The starting design is a nanobody (VHH) directed at ribosome-binding factor A from the Parcubacteria group.

Target sequence: MSHHQEKLESLIMQLTAEFLERKSPPSQLVTVISCNLSSDSQTVNIGLSIFPESAGAQTLIEIQKLARRLRFELGEKIRSKKIPAVHFTLQTHPLIEEINEKR

Starting design: QVQLVESGGGLVQPGRSLRLSCAASGYNIRYLAMAWYRQAPGKQRELVASIFNRGFTLYADSVKGRFTISRDNGKNTVYLQMNSLKPEDTAVYYCNVANTNYWGQGTQVTVSS

Predicted complex (target, then binder):
Amino acid sequence: MSHHQEKLESLIMQLTAEFLERKSPPSQLVTVISCNLSSDSQTVNIGLSIFPESAGAQTLIEIQKLARRLRFELGEKIRSKKIPAVHFTLQTHPLIEEINEKR
Amino acid sequence: QVQLVESGGGLVQPGRSLRLSCAASGYNIRYLAMAWYRQAPGKQRELVASIFNRGFTLYADSVKGRFTISRDNGKNTVYLQMNSLKPEDTAVYYCNVANTNYWGQGTQVTVSS
């Protein structure tokens, strides 16, 4: 990954984290835990940890509905002709996974 | 451009305390998850504690009740308060933006009588 790709990826991760802090329900913890920009910058995969885990799948569905709004806000901040299409995936933080295995 | 700098490690006797700091620059940690990892000689790096946006924290079982992770967003800094230190806590401790390749250089903690 080039230096420019790394800077863009870091910016997208930061902007996404701020965006989701504003948009996510206060009863849930929604955390950006990865951000992977494709080599051609056409897509970005954003990994989320969602707690409580029982709400995770439904919350992911609701957050995915915000992907177009996020892409628009990225376009306002990013000086580029290409703004990546945003995809969210649900990921489990290792310590959360450890807790779930013990229950 | 992103830099994480750990400090506060040292040599201490069992039962004593240390406070580690991780100063971040080039990266705003306010809305992101931050983590402390450690690696003992000959062992794999292990996750010790995480602090999430909105202040939620998680700890490895081996440190629960003894270690406390915290964050000062105004200073863009994460802390690890380590109480009741044991010889098995001896390791290099690393600060990390969770699940990214942004790591600090590490700070050595040695617990020995």

All structures and binding changes described here are computed predictions, not experimental observations. Residues are numbered sequentially along each chain, not by an antibody scheme.

The binder's CDR1 lies along a target helix, with Y27 against target Q14, Y31 against target A17, E18 and E21, and L32 against target M13 and A17. CDR2 covers the target strand around L29 to T31 and the loop before it. Binder L47, S50 and L58 meet the target stretch from H93 to I96, while T100 in CDR3 rests on target M13.

Each trial mutates the baseline, meaning the best design so far, and its mutations carry forward only if the prediction improves.

## Trial 1: R54S

Predicted affinity decreases sharply with R54S. In CDR2, R54 forms a salt bridge with target E21 and hydrogen bonds to target S24 and the backbone of E21, P25 and Q28. With serine, the model finds no reliable pose. The side chain is probably too short to reach this loop, though the trial does not separate length from charge.

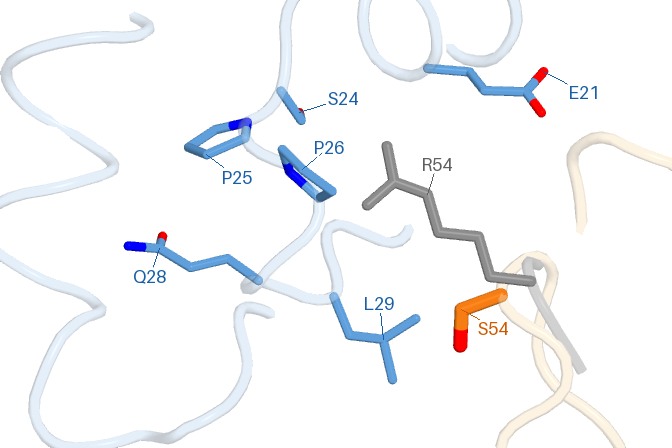
R54S beside target E21, S24, P25 and Q28, with the old side chain gray, the new one orange and target residues blue. Throughout, dashed lines are the polar contacts of just the one model drawn; the description keeps to bonds found in a majority of the models.

## Trial 2: N53Q

N53Q is computed to be unfavorable. Glutamine keeps this CDR2 position's hydrogen bonds to target T31 and the V30 backbone, but loses the bond to target E21 and leans on L29 instead of T31. Neighboring binder R54 also gives up some contact with target E21 and S24, while gaining the P26 backbone. The extra methylene appears to disturb a closely spaced polar network.

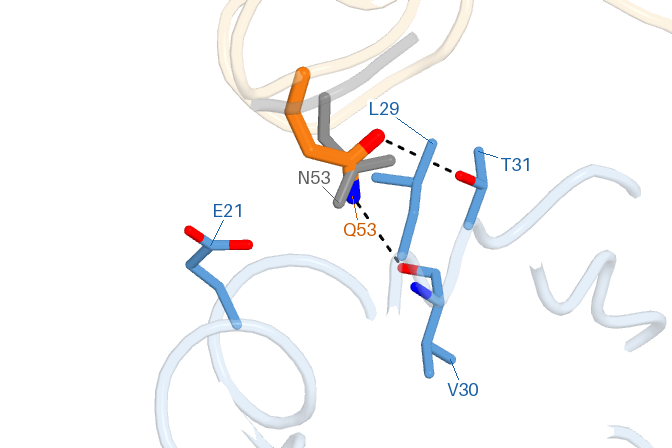
N53Q with target E21, L29, V30 and T31.

## Trial 3: F52T

F52T is predicted to destabilize the complex greatly. The F52 ring in CDR2 sits against target L29, T31 and H93, and the threonine variant cannot be placed with confidence. A small, branched side chain probably cannot span that surface.

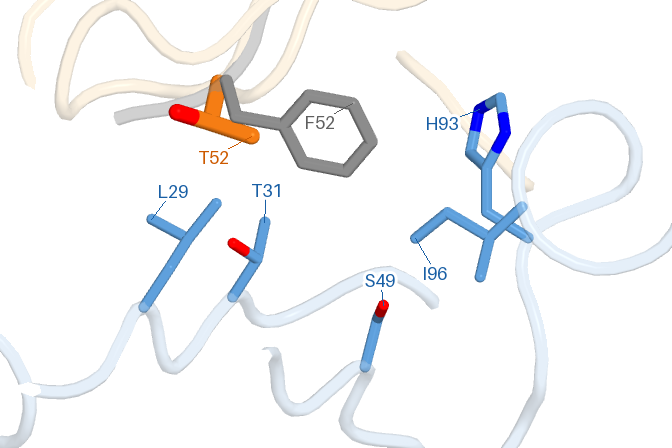
F52T laid onto the baseline pose, near target L29, T31 and H93.

## Trial 4: Y27T

With Y27T, the design is much less likely to bind, by the model. Y27 rests on target Q14 at the start of CDR1, and no dependable pose remains after the change. That modest contact hardly explains so large an effect; the ring may also support the loop's shape.

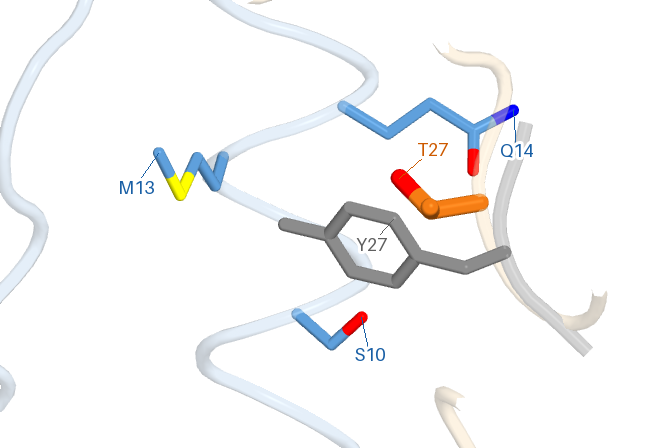
Y27T beside target S10, M13 and Q14.

## Trial 5: L32F+F52R+R54G+Y59D

L32F+F52R+R54G+Y59D is computed to be strongly unfavorable, and its pose is uncertain. It enlarges the residue against target M13 and A17, puts a charge where F52 meets target L29, and removes the arginine reaching target E21. Binder Y59 only grazes target L95 beforehand. The earlier trials make positions 52 and 54 plausible causes, but neither is isolated here.

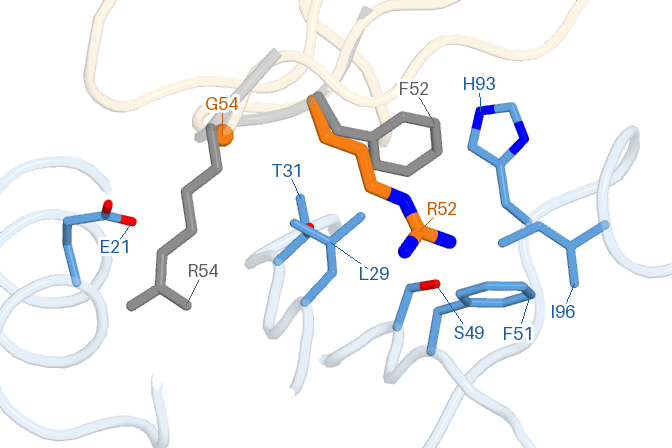
F52R and R54G laid onto the baseline pose, near target E21, L29, T31 and H93.

## Trial 6: F52T+L58W+Y59V+A98I

F52T+L58W+Y59V+A98I brings a large decrease in predicted affinity, with no convincing complex. In the baseline, binder L58 lies against target L95 and I96, while Y59 and A98 only brush the target. F52T alone causes a similarly large loss, so little can be learned about its companions.

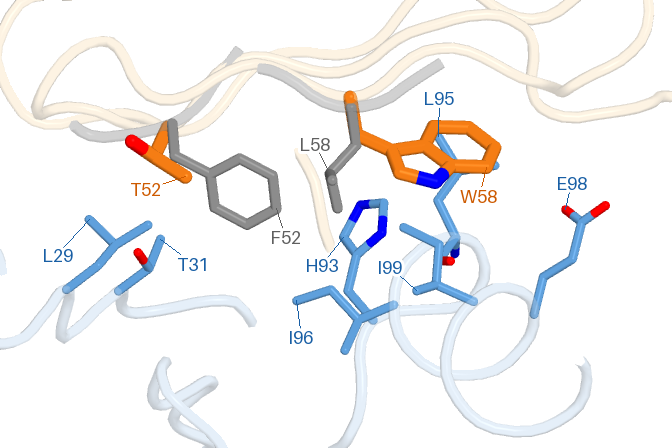
F52T and L58W laid onto the baseline pose, near target L29, H93, L95 and I96.

## Trial 7: R54M

R54M leaves predicted affinity about the same, and the baseline keeps arginine. Methionine trades the polar contacts of R54 for packing against target L29. Binder R30 picks up a salt bridge to target E21 as N53 loses its bond there, and Y27 moves from target Q14 to S10. Set beside serine, this suggests that a long side chain matters more than charge at position 54.

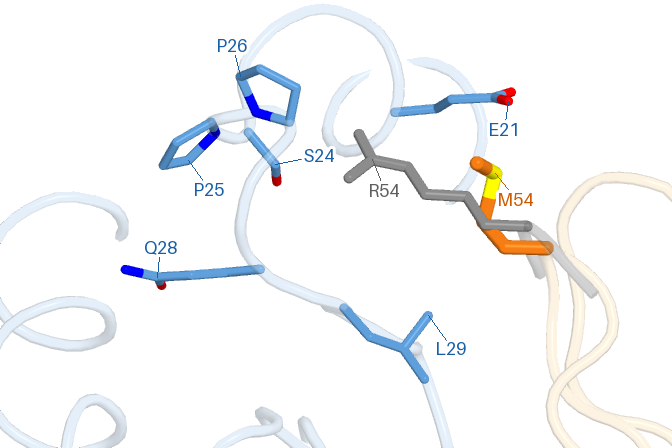
R54M with target E21, S24, Q28 and L29.

## Trial 8: V97D

V97D is predicted to stabilize the complex greatly and joins the baseline. At the base of CDR3, valine makes no consistent target contact, whereas aspartate lies against target M13. Binder N28 gains packing with target Q14, and L58 with target H93. R54 exchanges some contact with target E21 for a bond to the P26 backbone.

Aspartate is not an obvious partner for methionine, so the direct contact explains little. A change in how CDR3 sits is one possibility.

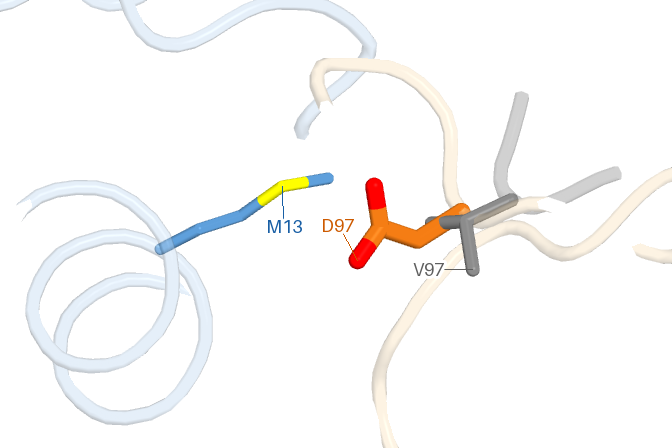
V97D beside target M13.

## Trial 9: Y27D+Y31K+L32F+F56Y

By the model, Y27D+Y31K+L32F+F56Y makes binding far less likely. No trustworthy pose emerges. Charged residues replace the CDR1 tyrosines that cover the target helix from S10 to E21, a larger ring faces target M13 and A17, and a hydroxyl is added near target L29 and F51. Disrupted packing along the helix is a reasonable inference, without singling out any mutation.

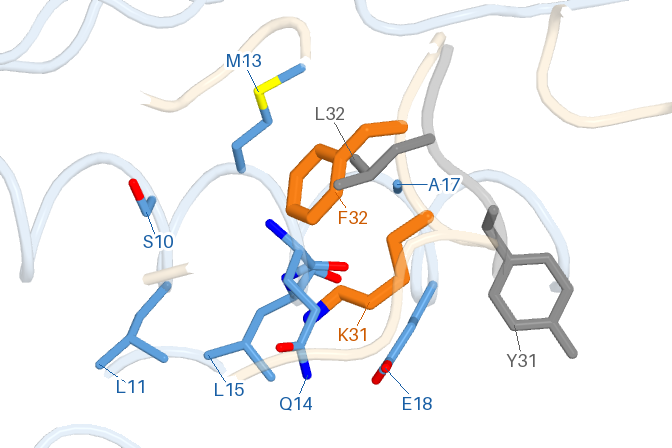
Y31K and L32F laid onto the baseline pose, near target M13, Q14, A17 and E18.

## Trial 10: S50T+Y59W+A98Q+N101R

Predicted affinity increases with S50T+Y59W+A98Q+N101R, and the whole set carries forward alongside V97D. T50 keeps serine's hydrogen bond to target H93 and adds packing there. In CDR3, Q98 retains contact with target I33 and also hydrogen bonds to H93, while R101 forms a salt bridge with target E9, which asparagine scarcely reached.

W59, like the tyrosine before it, only skims target L95, and binder L58 loses contact with H93. The added polar contacts and packing plausibly account for the gain, but their shares are unknown.

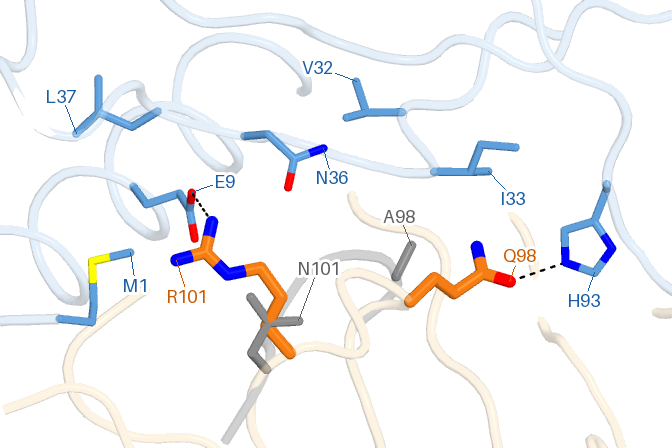
N101R and A98Q with target E9, I33 and H93.

## Trial 11: N28I+F52Y+N99H+R101N

N28I+F52Y+N99H+R101N is predicted to destabilize the complex severely, leaving its pose unresolved. In the baseline, N28 contacts target Q14, F52 covers target L29, T31 and H93, and N99 hydrogen bonds to target E9 and the C35 backbone. All these sites change while the arginine paired with E9 is removed, so the cause cannot be assigned.

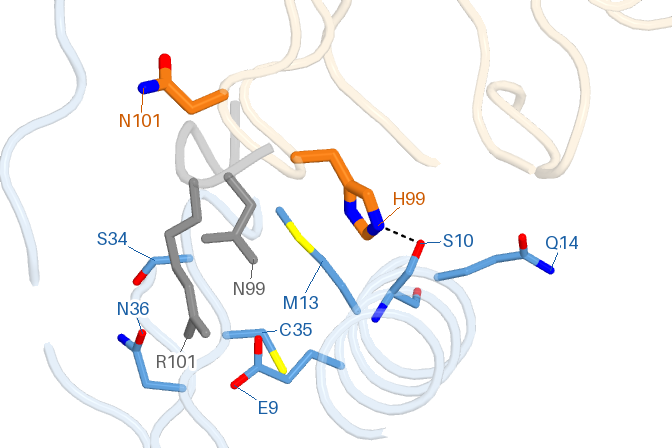
N99H and R101N with target E9, M13 and C35.

## Trial 12: Y27R+F52P+R54G+L58F

Y27R+F52P+R54G+L58F is computed to be highly unfavorable. The model cannot settle on a placement. The rings facing target Q14 and T31 are gone, as is the salt bridge to target E21, and a bulkier residue faces target L95 and I96. Proline and glycine so close together may also reshape CDR2.

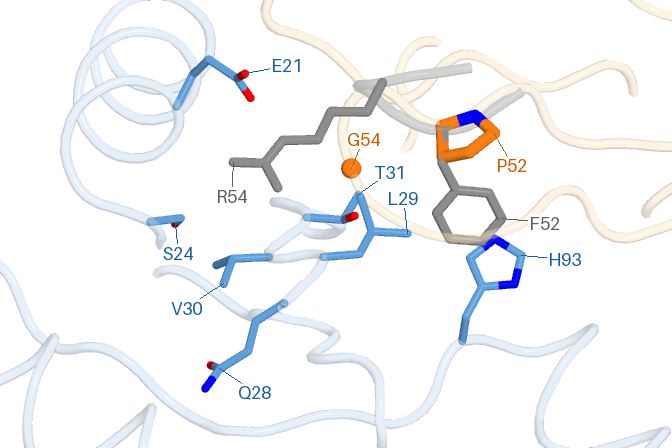
R54G and F52P laid onto the baseline pose, near target E21, L29, T31 and H93.

## Trial 13: L58G+Q98A+N99H+R101N

With L58G+Q98A+N99H+R101N, predicted affinity decreases. G58 gives up packing against target L95 and I96, A98 loses the bond to target H93, and N101 loses the salt bridge to target E9. The baseline's pairing of binder D61 with target K102 also disappears.

H99 keeps the bonds to target E9 and the C35 backbone, and binder F52 and F56 gain contact with target I99. The loss therefore seems more likely to come from the shortened side chains than from histidine.

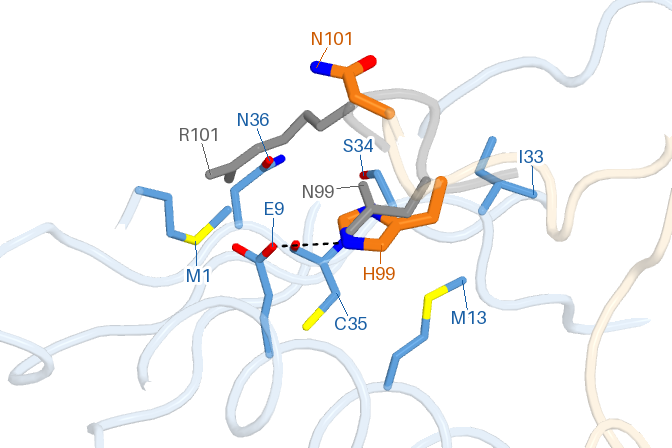
N99H and R101N near target E9, M13, S34 and C35.

## Trial 14: N28T+F52I+R54G+L58R

The N28T+F52I+R54G+L58R variant is far less likely to bind, by the model. T28 loses target Q14, I52 keeps target T31 and H93 but loses L29, and G54 hardly meets the target. R58 lies along target L95, E98 and I99. The pose shifts, bringing binder Y31 to target L20, V30 and V32, which suggests that the replaced residues together help hold the binder in register.

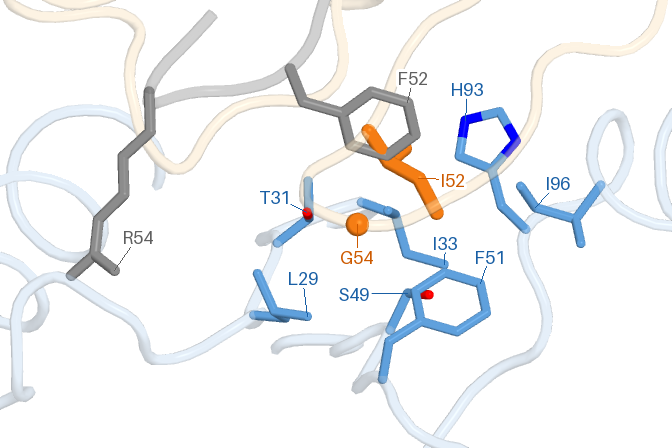
F52I and R54G with target L29, T31, H93 and I96.

## Trial 15: T50S+N53S+L58G+N99G

Predicted affinity decreases steeply for T50S+N53S+L58G+N99G. S50 still hydrogen bonds to target H93, but S53 loses the bonds to target V30 and T31, and G99 those to target E9 and C35. G58 leaves target L95 and I96 largely uncovered. Every side chain shrinks, and the combined loss of bonds and packing probably explains the result.

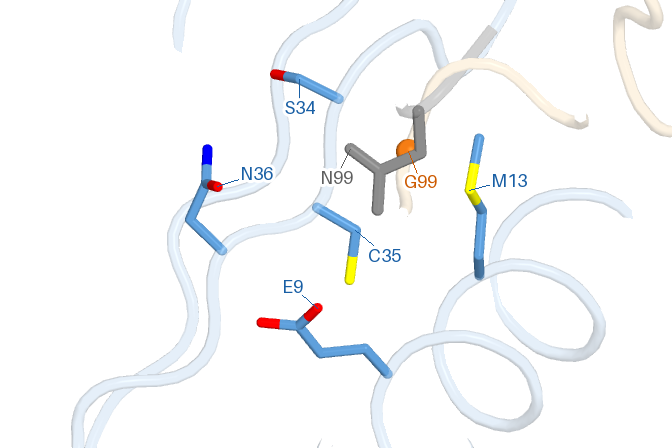
N99G beside target E9, M13, S34 and C35.

## Trial 16: F52E

F52E is computed to be very unfavorable. Glutamate hydrogen bonds to target T31 and H93 but loses the ring's packing against L29 and H93. Binder L32 also loses target A17, and L58 trades target I96 for H93. The new bonds apparently cannot repay the cost of putting a charge in a partly nonpolar site.

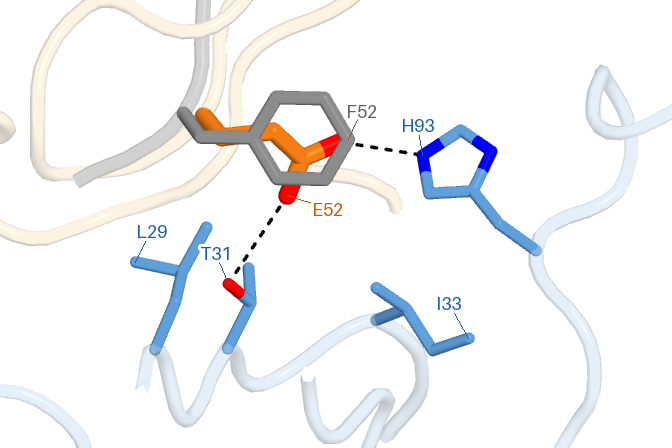
F52E with target L29, T31, I33 and H93.

## Trial 17: Y102I

Predicted affinity is essentially unchanged by Y102I, which is not carried forward. At the end of CDR3, tyrosine rests against target E6, whereas isoleucine only brushes target E6 and S10. This peripheral contact seems to contribute little.

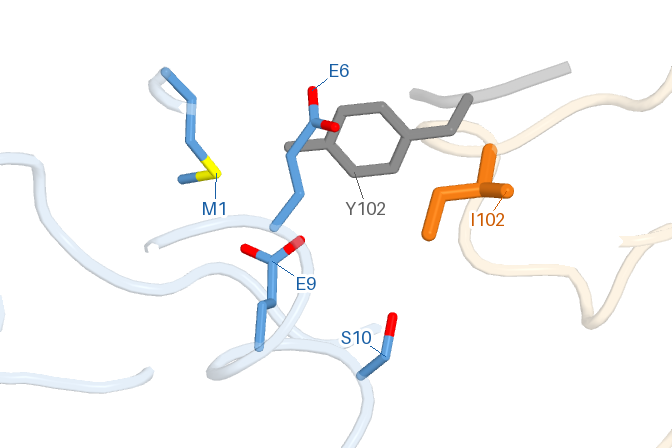
Y102I near target E6, E9 and S10.

## Trial 18: T50L

T50L is predicted to destabilize the complex strongly. Leucine still touches target H93 but cannot hydrogen bond to it. Binder F52 slips from target H93 toward I96, and L47 loses target P94. Since serine and threonine each make the bond, the site appears to favor a small hydroxyl side chain over nonpolar bulk.

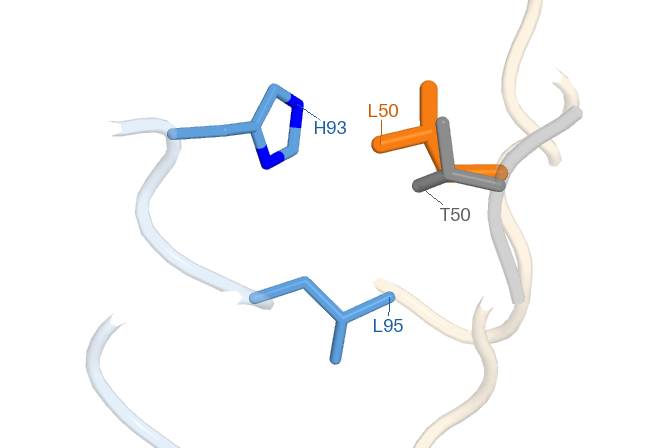
T50L beside target H93 and L95.

## Trial 19: Y27H+T50I+L58F+D97E

Y27H+T50I+L58F+D97E produces a large decrease in predicted affinity. H27 keeps its packing and adds hydrogen bonding to target S10. However, I50 loses target H93, F58 moves from target L95 toward I99, and E97 no longer holds contact with target M13. The missing hydroxyl at position 50 echoes T50L, although the other mutations may contribute.

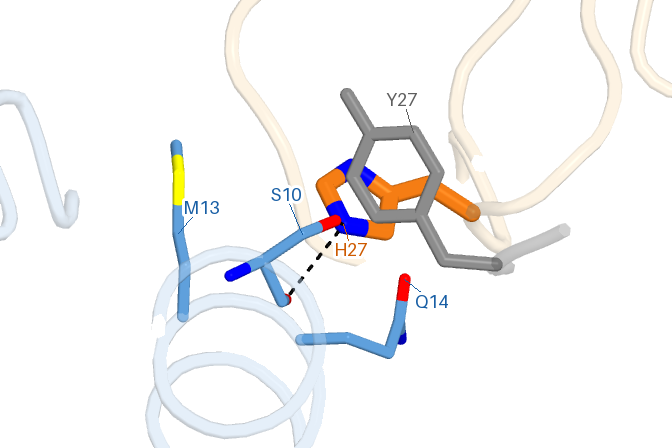
Y27H with target S10, M13 and Q14.

## The best design and what the target favors

The best design comes from trial 10 and carries S50T+Y59W+V97D+A98Q+N101R. Its predicted affinity is far higher than that of the start, and its interface is modelled with confidence.

Final design: QVQLVESGGGLVQPGRSLRLSCAASGYNIRYLAMAWYRQAPGKQRELVATIFNRGFTLWADSVKGRFTISRDNGKNTVYLQMNSLKPEDTAVYYCNDQNTRYWGQGTQVTVSS

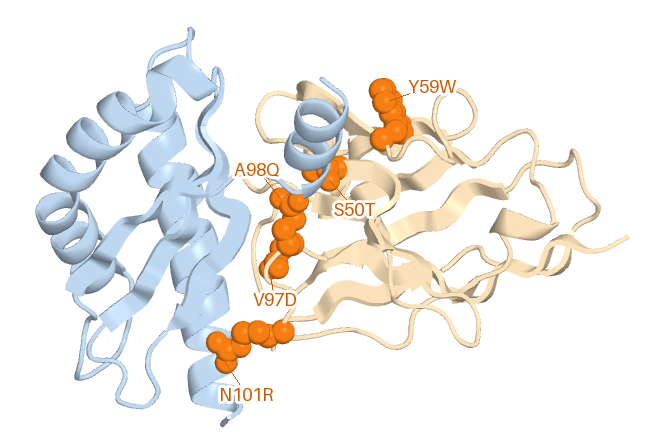
The whole final complex, with the target pale blue, the binder pale orange and side chains that differ from the start as orange spheres.

The predictions favor a CDR2 fitted closely to target L29, T31 and H93. That means phenylalanine at binder position 52, a small hydroxyl residue at 50, asparagine at 53, and a long side chain, arginine or methionine, at 54. Along the target helix, tyrosine is favored over threonine at binder position 27. Binder Y31, L32 and L58 supply further packing, though they are only ever changed in combination.

In CDR3, aspartate at 97 is the clearest predicted gain, for uncertain reasons. Binder Q98 and R101, reaching target H93 and E9, are favored as part of a group, and N99 supplies hydrogen bonds to target E9 and the C35 backbone. Binder position 102 tolerates isoleucine.

The predictions argue against a small or charged residue at binder position 52, a very short one at 54, nonpolar bulk at 50, and trimming several contacting side chains at once.